Interviewer: Which surface of the target does this binder cover?

Designer: A largely hydrophobic patch on a DUF4440 domain-containing protein from Pseudomonadota, formed by its isoleucine-rich N-terminal loop, a tryptophan-bearing strand and a nearby proline.

Interviewer: The target sequence is: MNAIIIPSLSLLLSLEEGVWRAFVAGDADADAALLDDDFVGVYASGFSNRDEHVAPLRAGPAAVRYQLDQARLVWAAPGAGLLSYRAQWLRPNAEQEETMYISSLWLRRDGRWRNLFSQDTPVP

And the starting minibinder, of 88 residues, is: MSLLEIAKEQYAYLMKAKEYLEKTKDSVPPEKRNEFDNLMRMAKYIIGEVEKFGEYAKENGKPDEEKADEISQLYEQFKARFEEYLAQ

The two are predicted to dock like this:
Amino acid sequence: MNAIIIPSLSLLLSLEEGVWRAFVAGDADADAALLDDDFVGVYASGFSNRDEHVAPLRAGPAAVRYQLDQARLVWAAPGAGLLSYRAQWLRPNAEQEETMYISSLWLRRDGRWRNLFSQDTPVP
Amino acid sequence: MSLLEIAKEQYAYLMKAKEYLEKTKDSVPPEKRNEFDNLMRMAKYIIGEVEKFGEYAKENGKPDEEKADEISQLYEQFKARFEEYLAQ
Repeated sequence: MNAIIIPSLSLLLSLEEGVWRAFVAGDADADAALLDDDFVGVYASGFSNRDEHVAPLRAGPAAVRYQLDQARLVWAAPGAGLLSYRAQWLRPNAEQEETMYISSLWLRRDGRWRNLFSQDTPVP
Repeated sequence: MSLLEIAKEQYAYLMKAKEYLEKTKDSVPPEKRNEFDNLMRMAKYIIGEVEKFGEYAKENGKPDEEKADEISQLYEQFKARFEEYLAQ
């Protein structure tokens, strides 16, 4: 019988920070490892799948630095949690940091947590 | 103890925990609000699963052993987090 895990805020935030570390490192493989095969991203540029999320990292980092705060968890069901938080971060070659509110749905599948869905709400 | 007796004890605990959360909902400080909400959702979910477990056992003349195990795993995790919440 597979263990049923109720997600905690600290667990999901740690997983999300793994994605941000992959962004800073330009580490496409680390990013891919955290995404579900059926990942859907919703961004100002439109919808993204797993491969489209990962591909830009092969050209280099997506972030210079980041700060995450105001994290909250919405527990939905066993093995599933919606993490929402604020990110302040700097793009490569940018002079000004950006603020976004981000929601990420994490799902436990085959003993591992994977990001199934992410949506960015940019702050103008 | 039988699976049905275990489920009845779990149910009693969950109903008391939910009642406590409901009675204290307007007094939750902001820094505890997120965990309060999640504990309420978990309690409601697990209560529903125990109720379905009981109905299945009544209809089939025997309990669903796999469901009992799943409920117990959820219950133990809820109980640990709820008791930690109370200790804060």

How are substitutions judged?

Designer: Structures and outcomes alike are computed, not measured, with each effect inferred from a predicted interface. Every mutant is compared with the parent sequence, the best design so far. All substitutions are in the binder, whose second and third helices face the target.

Interviewer: Is the mutant with Tyr45→Phe, Gln77→Leu and Arg81→Gln a stronger binder?

Designer: No, it's predicted to be weaker. Phe45 still rests against target Trp75 and Pro78, but leucine cannot make Gln77's hydrogen bonds to the target backbone at Ile4 and Ile6, and Arg81's bond to target Pro7 disappears. Those losses may explain the drop.

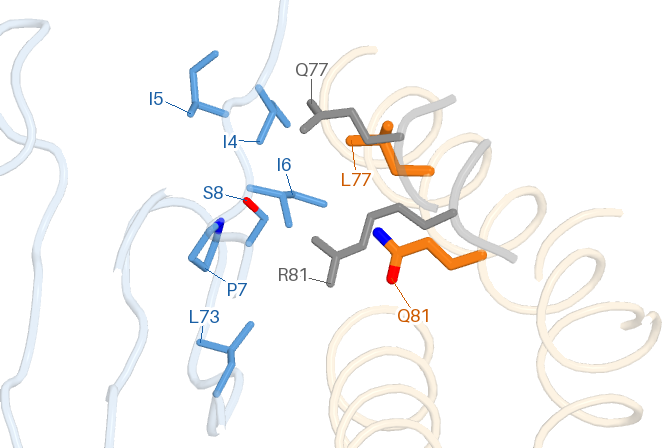
Gln77→Leu and Arg81→Gln near target Ile4, Ile6 and Pro7, with old side chains gray, new ones orange and target residues blue. Each close-up shows one of several predicted models, with close polar atoms joined by dashes; the text follows the consensus of the predictions, so the two can differ.

Interviewer: Would Arg41→Glu with Tyr45→Phe leave binding unaffected?

Designer: No, predicted binding drops sharply, and no reliable complex emerges. Both original residues lie against target Trp75. Since Phe45 keeps its contacts in the previous mutant, suspicion falls on glutamate, whose negative charge suits an aromatic face less well than arginine's positive one.

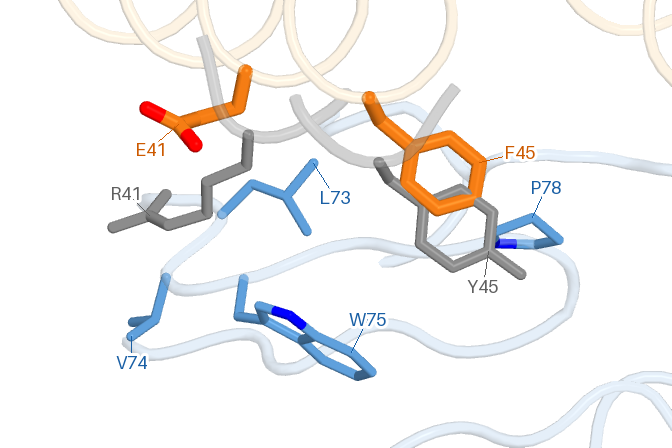
Arg41→Glu and Tyr45→Phe beside target Trp75 and Pro78.

Interviewer: What do Asn38→Leu, Arg41→Lys, Glu66→Met and Gln73→Glu do to affinity?

Designer: They greatly reduce predicted affinity, leaving the binder's placement uncertain. Asn38 normally hydrogen-bonds to the target backbone at Leu73 and Trp75, which leucine's side chain cannot do, though the other substitutions may contribute.

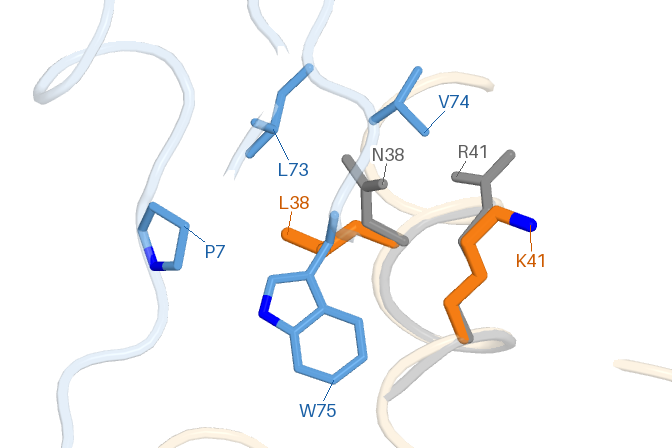
Asn38→Leu and Arg41→Lys, overlaid on the parent pose, near target Leu73 and Trp75.

Interviewer: Is combining Asn34→Gln, Arg41→Lys, Glu66→Lys and Gln73→Ala an upgrade or a downgrade?

Designer: A large predicted downgrade, without a dependable docking. In the parent, Asn34 bonds to the backbone of target Leu73, and Gln73 to that of target Ile4. Lengthening one amide and removing the other could disturb both.

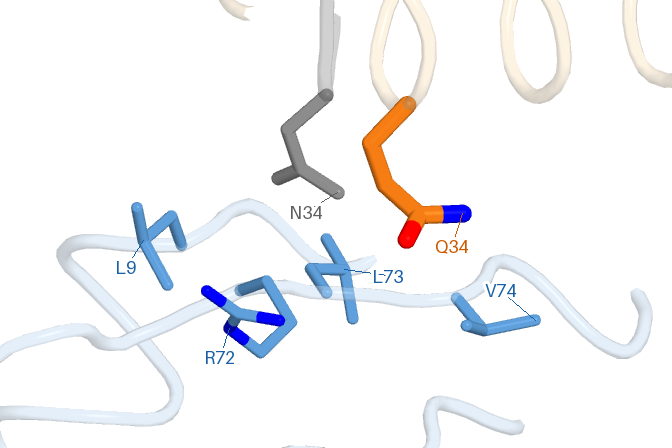
Asn34→Gln beside target Arg72 and Leu73.

Interviewer: Do Arg41→Gln, Leu74→Phe and Gln77→Glu make a stronger binder?

Designer: No, a far weaker one is predicted, with no clear binding mode. Leu74 nestles among target Ile4, Ile6 and Pro78, where phenylalanine may be too bulky. Glutamate also lacks Gln77's ability to donate hydrogen bonds.

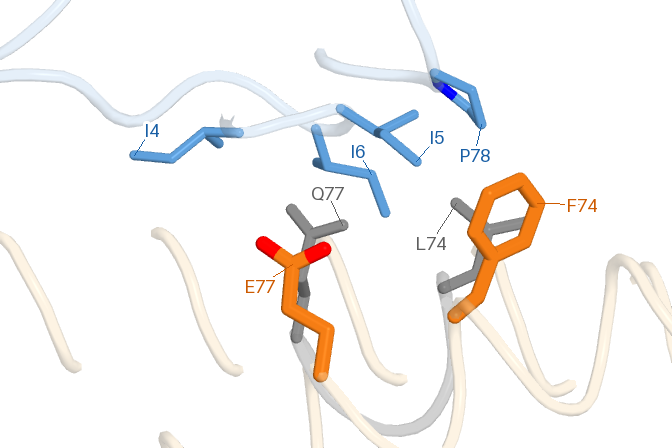
Leu74→Phe and Gln77→Glu near target Ile4, Ile6 and Pro78.

Interviewer: Is it true that Met42→Ile, Glu66→Pro and Arg81→Glu would leave binding unaffected?

Designer: No, predicted binding rises, and this becomes the parent sequence. Ile42 keeps methionine's contacts with target Ile6 and Trp75, while positions 66 and 81 let go of target Met1 and Pro7. Glu70's contact and Gln73's hydrogen bond with target Ile4 also go. However, Leu74 now reaches target Ile5, and Gln77 gains backbone bonds to target Ala3 and Ile5. The loop may be better seated, but no single substitution can take the credit.

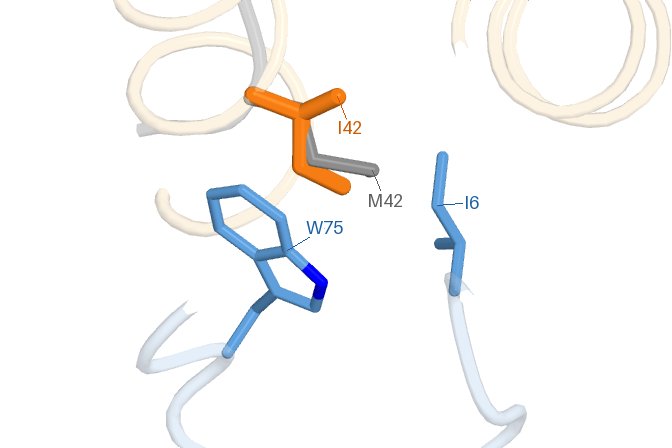
Met42→Ile beside target Ile6 and Trp75.

Interviewer: How do Tyr45→Asn, Gln73→Arg and Leu74→Val affect affinity?

Designer: Computed affinity falls steeply, and the binder has no settled position. Tyr45 covers target Trp75 and Pro78, while Leu74 meets target Ile5, Ile6 and Pro78. Smaller side chains probably leave that greasy surface poorly covered.

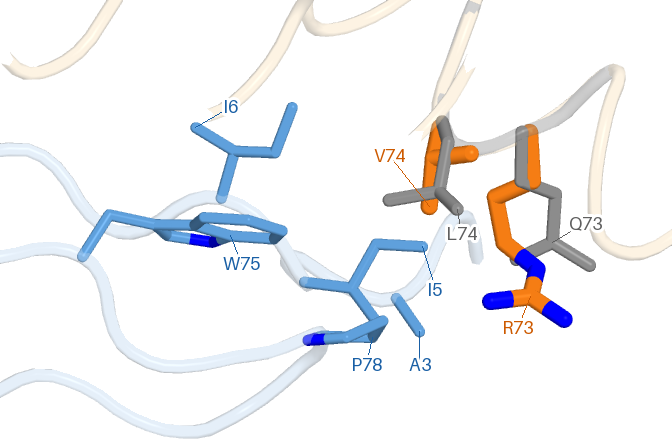
Leu74→Val and Gln73→Arg, overlaid on the parent pose, near target Ile5, Ile6 and Pro78.

Interviewer: Are Met40→Leu, Pro66→Glu, Ser72→Glu and Gln73→Asn an upgrade or a downgrade?

Designer: A predicted upgrade, and all are carried forward. Gln73 only grazes the target, whereas the shorter Asn73 bonds to the backbone of target Ala3 and leans on target Ile5. That is a plausible cause, though not an isolated one; the other positions make no lasting contact.

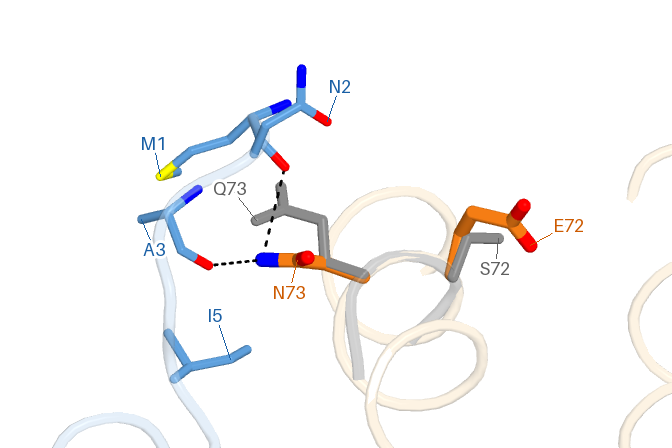
Gln73→Asn and Ser72→Glu with target Asn2, Ala3 and Ile5.

Interviewer: Does the mutant with Arg41→Met, Tyr45→Phe, Asn73→Ser and Gln77→Asn bind more strongly?

Designer: No, it's modelled as much weaker, with no trustworthy arrangement. Asn73 and Gln77 hold the target loop by its backbone, and shorter replacements may not reach. The packing around target Trp75 could suffer too.

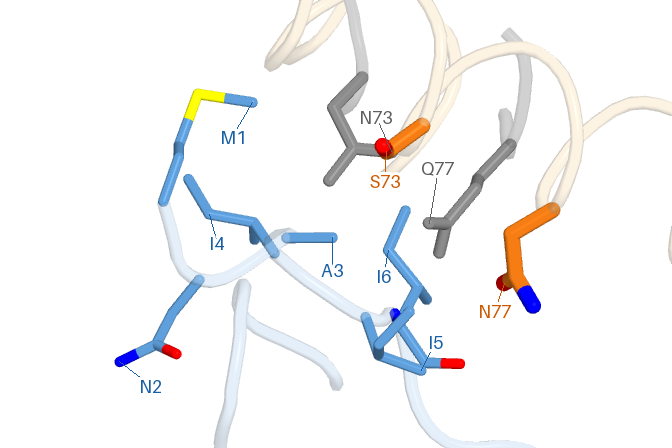
Gln77→Asn and Asn73→Ser near target Ala3, Ile5 and Ile6.

Interviewer: Would binding stay the same with Asn34→Leu, Asn38→Ala, Arg41→Phe and Phe78→Val?

Designer: No, it's expected to fall a long way, and the complex is unresolved. Both asparagines bond to the target strand's backbone, which nonpolar side chains cannot do. Changing Arg41, on target Trp75, and Phe78, which brushes target Ile6, may add to the cost.

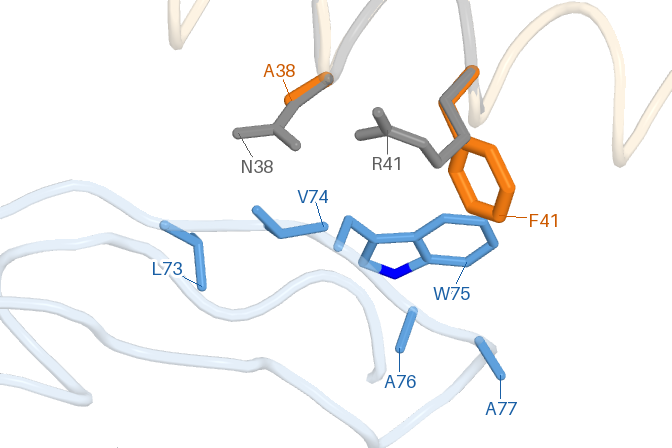
Arg41→Phe and Asn38→Ala, overlaid on the parent pose, beside target Leu73 and Trp75.

Interviewer: What happens to affinity with Glu9→Val, Met15→Glu, Ile42→Met and Asn73→Gln?

Designer: It drops heavily in the prediction. Positions 9 and 15 lie outside the interface, and Met42 still touches target Ile6 and Trp75. But Gln73 loses the bond to target Ala3, Gln77 loses its bonds to target Ala3 and Ile5, and Leu74 leaves target Ile5, suggesting a looser hold on the loop.

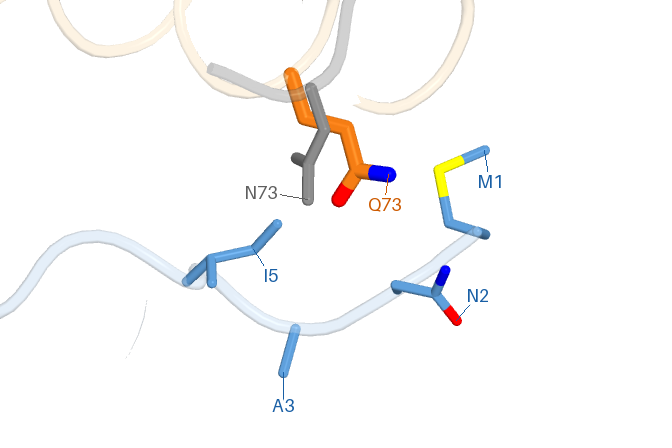
Asn73→Gln near target Asn2, Ala3 and Ile5.

Interviewer: Is Ala17→Lys with Glu81→Ala a step up or down?

Designer: A predicted step up, giving a new parent sequence. Neither position has a steady target contact before or after, so the contacts don't explain it.

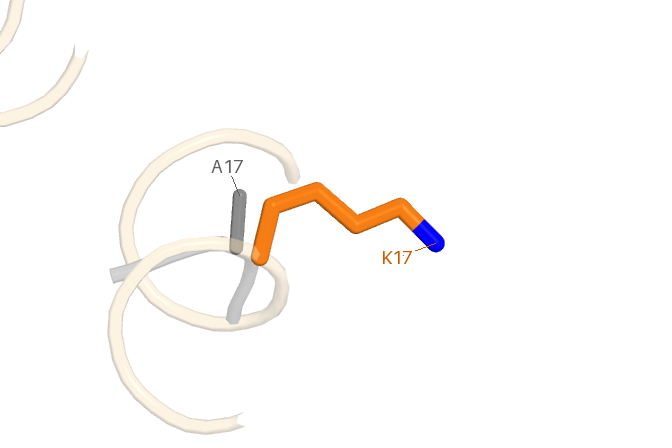
Ala17→Lys, with no target residue close enough to draw.

Interviewer: Is the Leu74→Gln, Gln77→Ile mutant a stronger binder?

Designer: No, it's computed to be far weaker and cannot be placed reliably. Leu74 sits among hydrophobic target side chains, while Gln77 bonds to the target backbone. Reversing their chemistry probably spoils both roles.

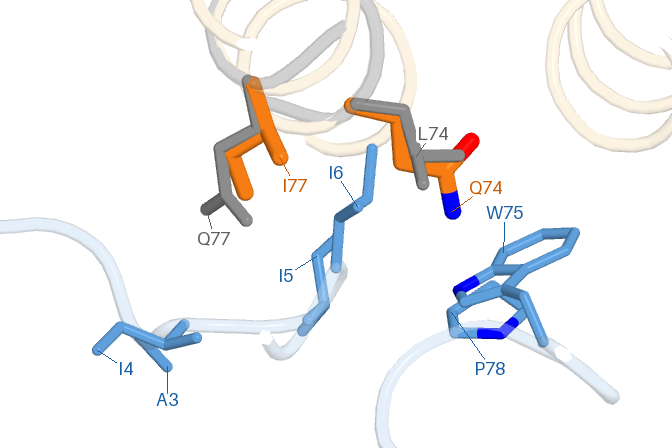
Leu74→Gln and Gln77→Ile, overlaid on the parent pose, near target Ile5, Ile6 and Pro78.

Interviewer: Would Asn38→Leu and Asn73→Leu leave binding unchanged?

Designer: No, predicted binding plunges, with no convincing complex. Leucine is close to asparagine in size but lacks the amide, so the likely cost is the backbone bonding to target Leu73 and Trp75 in the strand and target Ala3 in the loop.

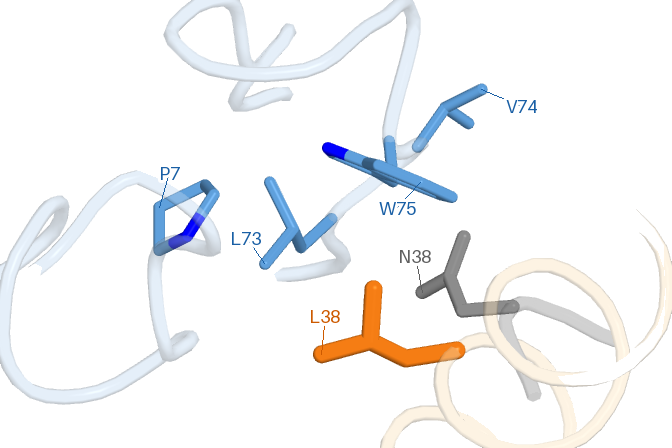
Asn38→Leu beside target Leu73 and Trp75.

Interviewer: What do the binder's Ile6→Lys, Ile42→Met and Leu74→Met do to affinity?

Designer: They cut modelled affinity severely. Lys6 stays off the interface and Met42 keeps isoleucine's partners, but Met74 retains only target Pro78, losing target Ile5 and Ile6. Gln77's bond to target Ile5 goes too. Branched side chains may support the loop better than flexible methionine.

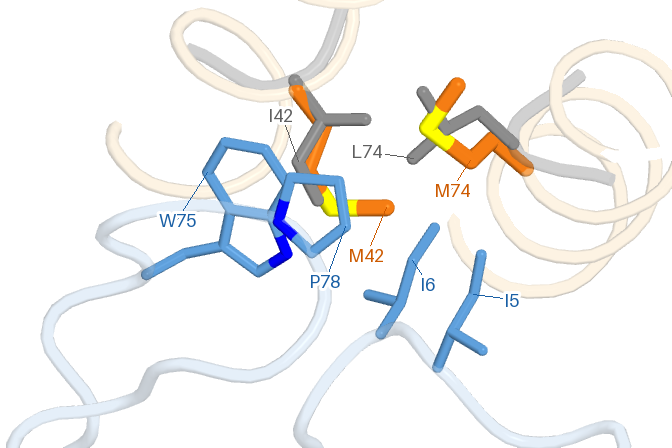
Leu74→Met and Ile42→Met with target Ile5, Ile6, Trp75 and Pro78.

Interviewer: Upgrade or downgrade for Asn38→Asp, Asn73→Phe and Phe78→His?

Designer: A major predicted downgrade, with the docking left in doubt. Aspartate cannot donate a hydrogen bond to the target strand, and phenylalanine cannot bond to target Ala3. Phe78 hardly meets the target, so its part is unclear.

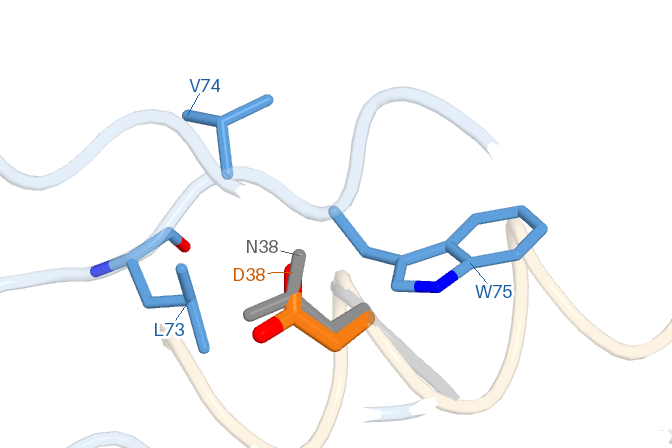
Asn38→Asp, overlaid on the parent pose, beside target Leu73, Val74 and Trp75.

Interviewer: Do Ile42→Met, Asn73→Gln and Glu76→Ala strengthen binding?

Designer: No, they're predicted to weaken it greatly. Met42 loses target Ile6, Gln73 keeps only its contact with target Ile5, and Gln77 no longer bonds to that residue. Position 76 makes no steady contact. Met42 and Gln73 also fare badly together in an earlier mutant, which implicates the pair without separating them.

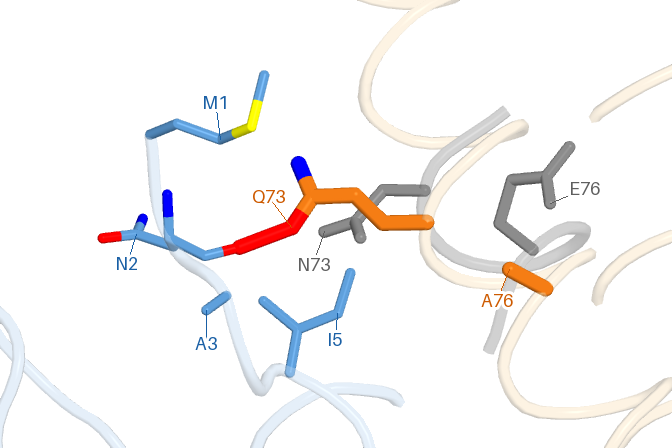
Asn73→Gln and Glu76→Ala with target Asn2, Ala3 and Ile5.

Interviewer: Which design comes out best overall?

Designer: The one carrying Ala17→Lys, Met40→Leu, Met42→Ile, Ser72→Glu, Gln73→Asn and Arg81→Ala relative to the start, with position 66 back at glutamate. It is predicted to bind far better than the starting design, through a confidently modelled interface.

Its sequence is: MSLLEIAKEQYAYLMKKKEYLEKTKDSVPPEKRNEFDNLLRIAKYIIGEVEKFGEYAKENGKPDEEKADEIENLYEQFKAAFEEYLAQ

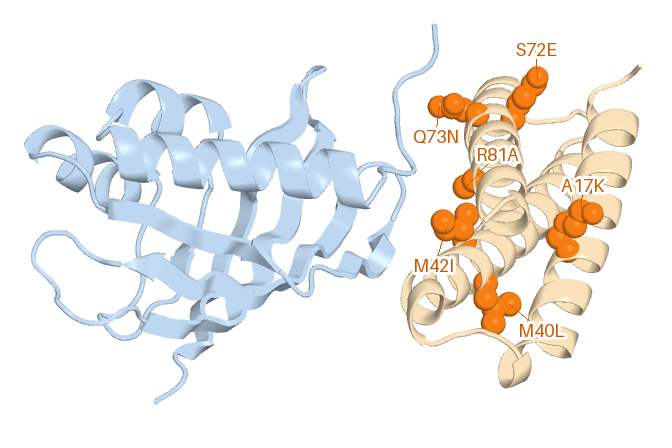
The final complex, with the target pale blue, the binder pale orange and side chains that differ from the start as orange spheres.

Interviewer: So what does this target want from a binder?

Designer: The predictions favor neutral amides that bond to exposed target backbone, around a hydrophobic center. Binder Asn34 and Asn38 hold the strand at target Leu73 and Trp75, while binder Asn73 and Gln77 hold the loop at target Ala3, Ile5 and Ile6. Between them, the binder's long, cationic Arg41 and aromatic Tyr45 cover target Trp75. Its branched Ile42 bridges target Ile6 and Trp75, and its Leu74 fits against target Ile5, Ile6 and Pro78.

The predictions disfavor mutants that make those amides nonpolar or acidic, replace Arg41 or Leu74, or restore methionine at 42 together with glutamine at 73. Because the substitutions all come in groups, each preference at a single position remains an inference.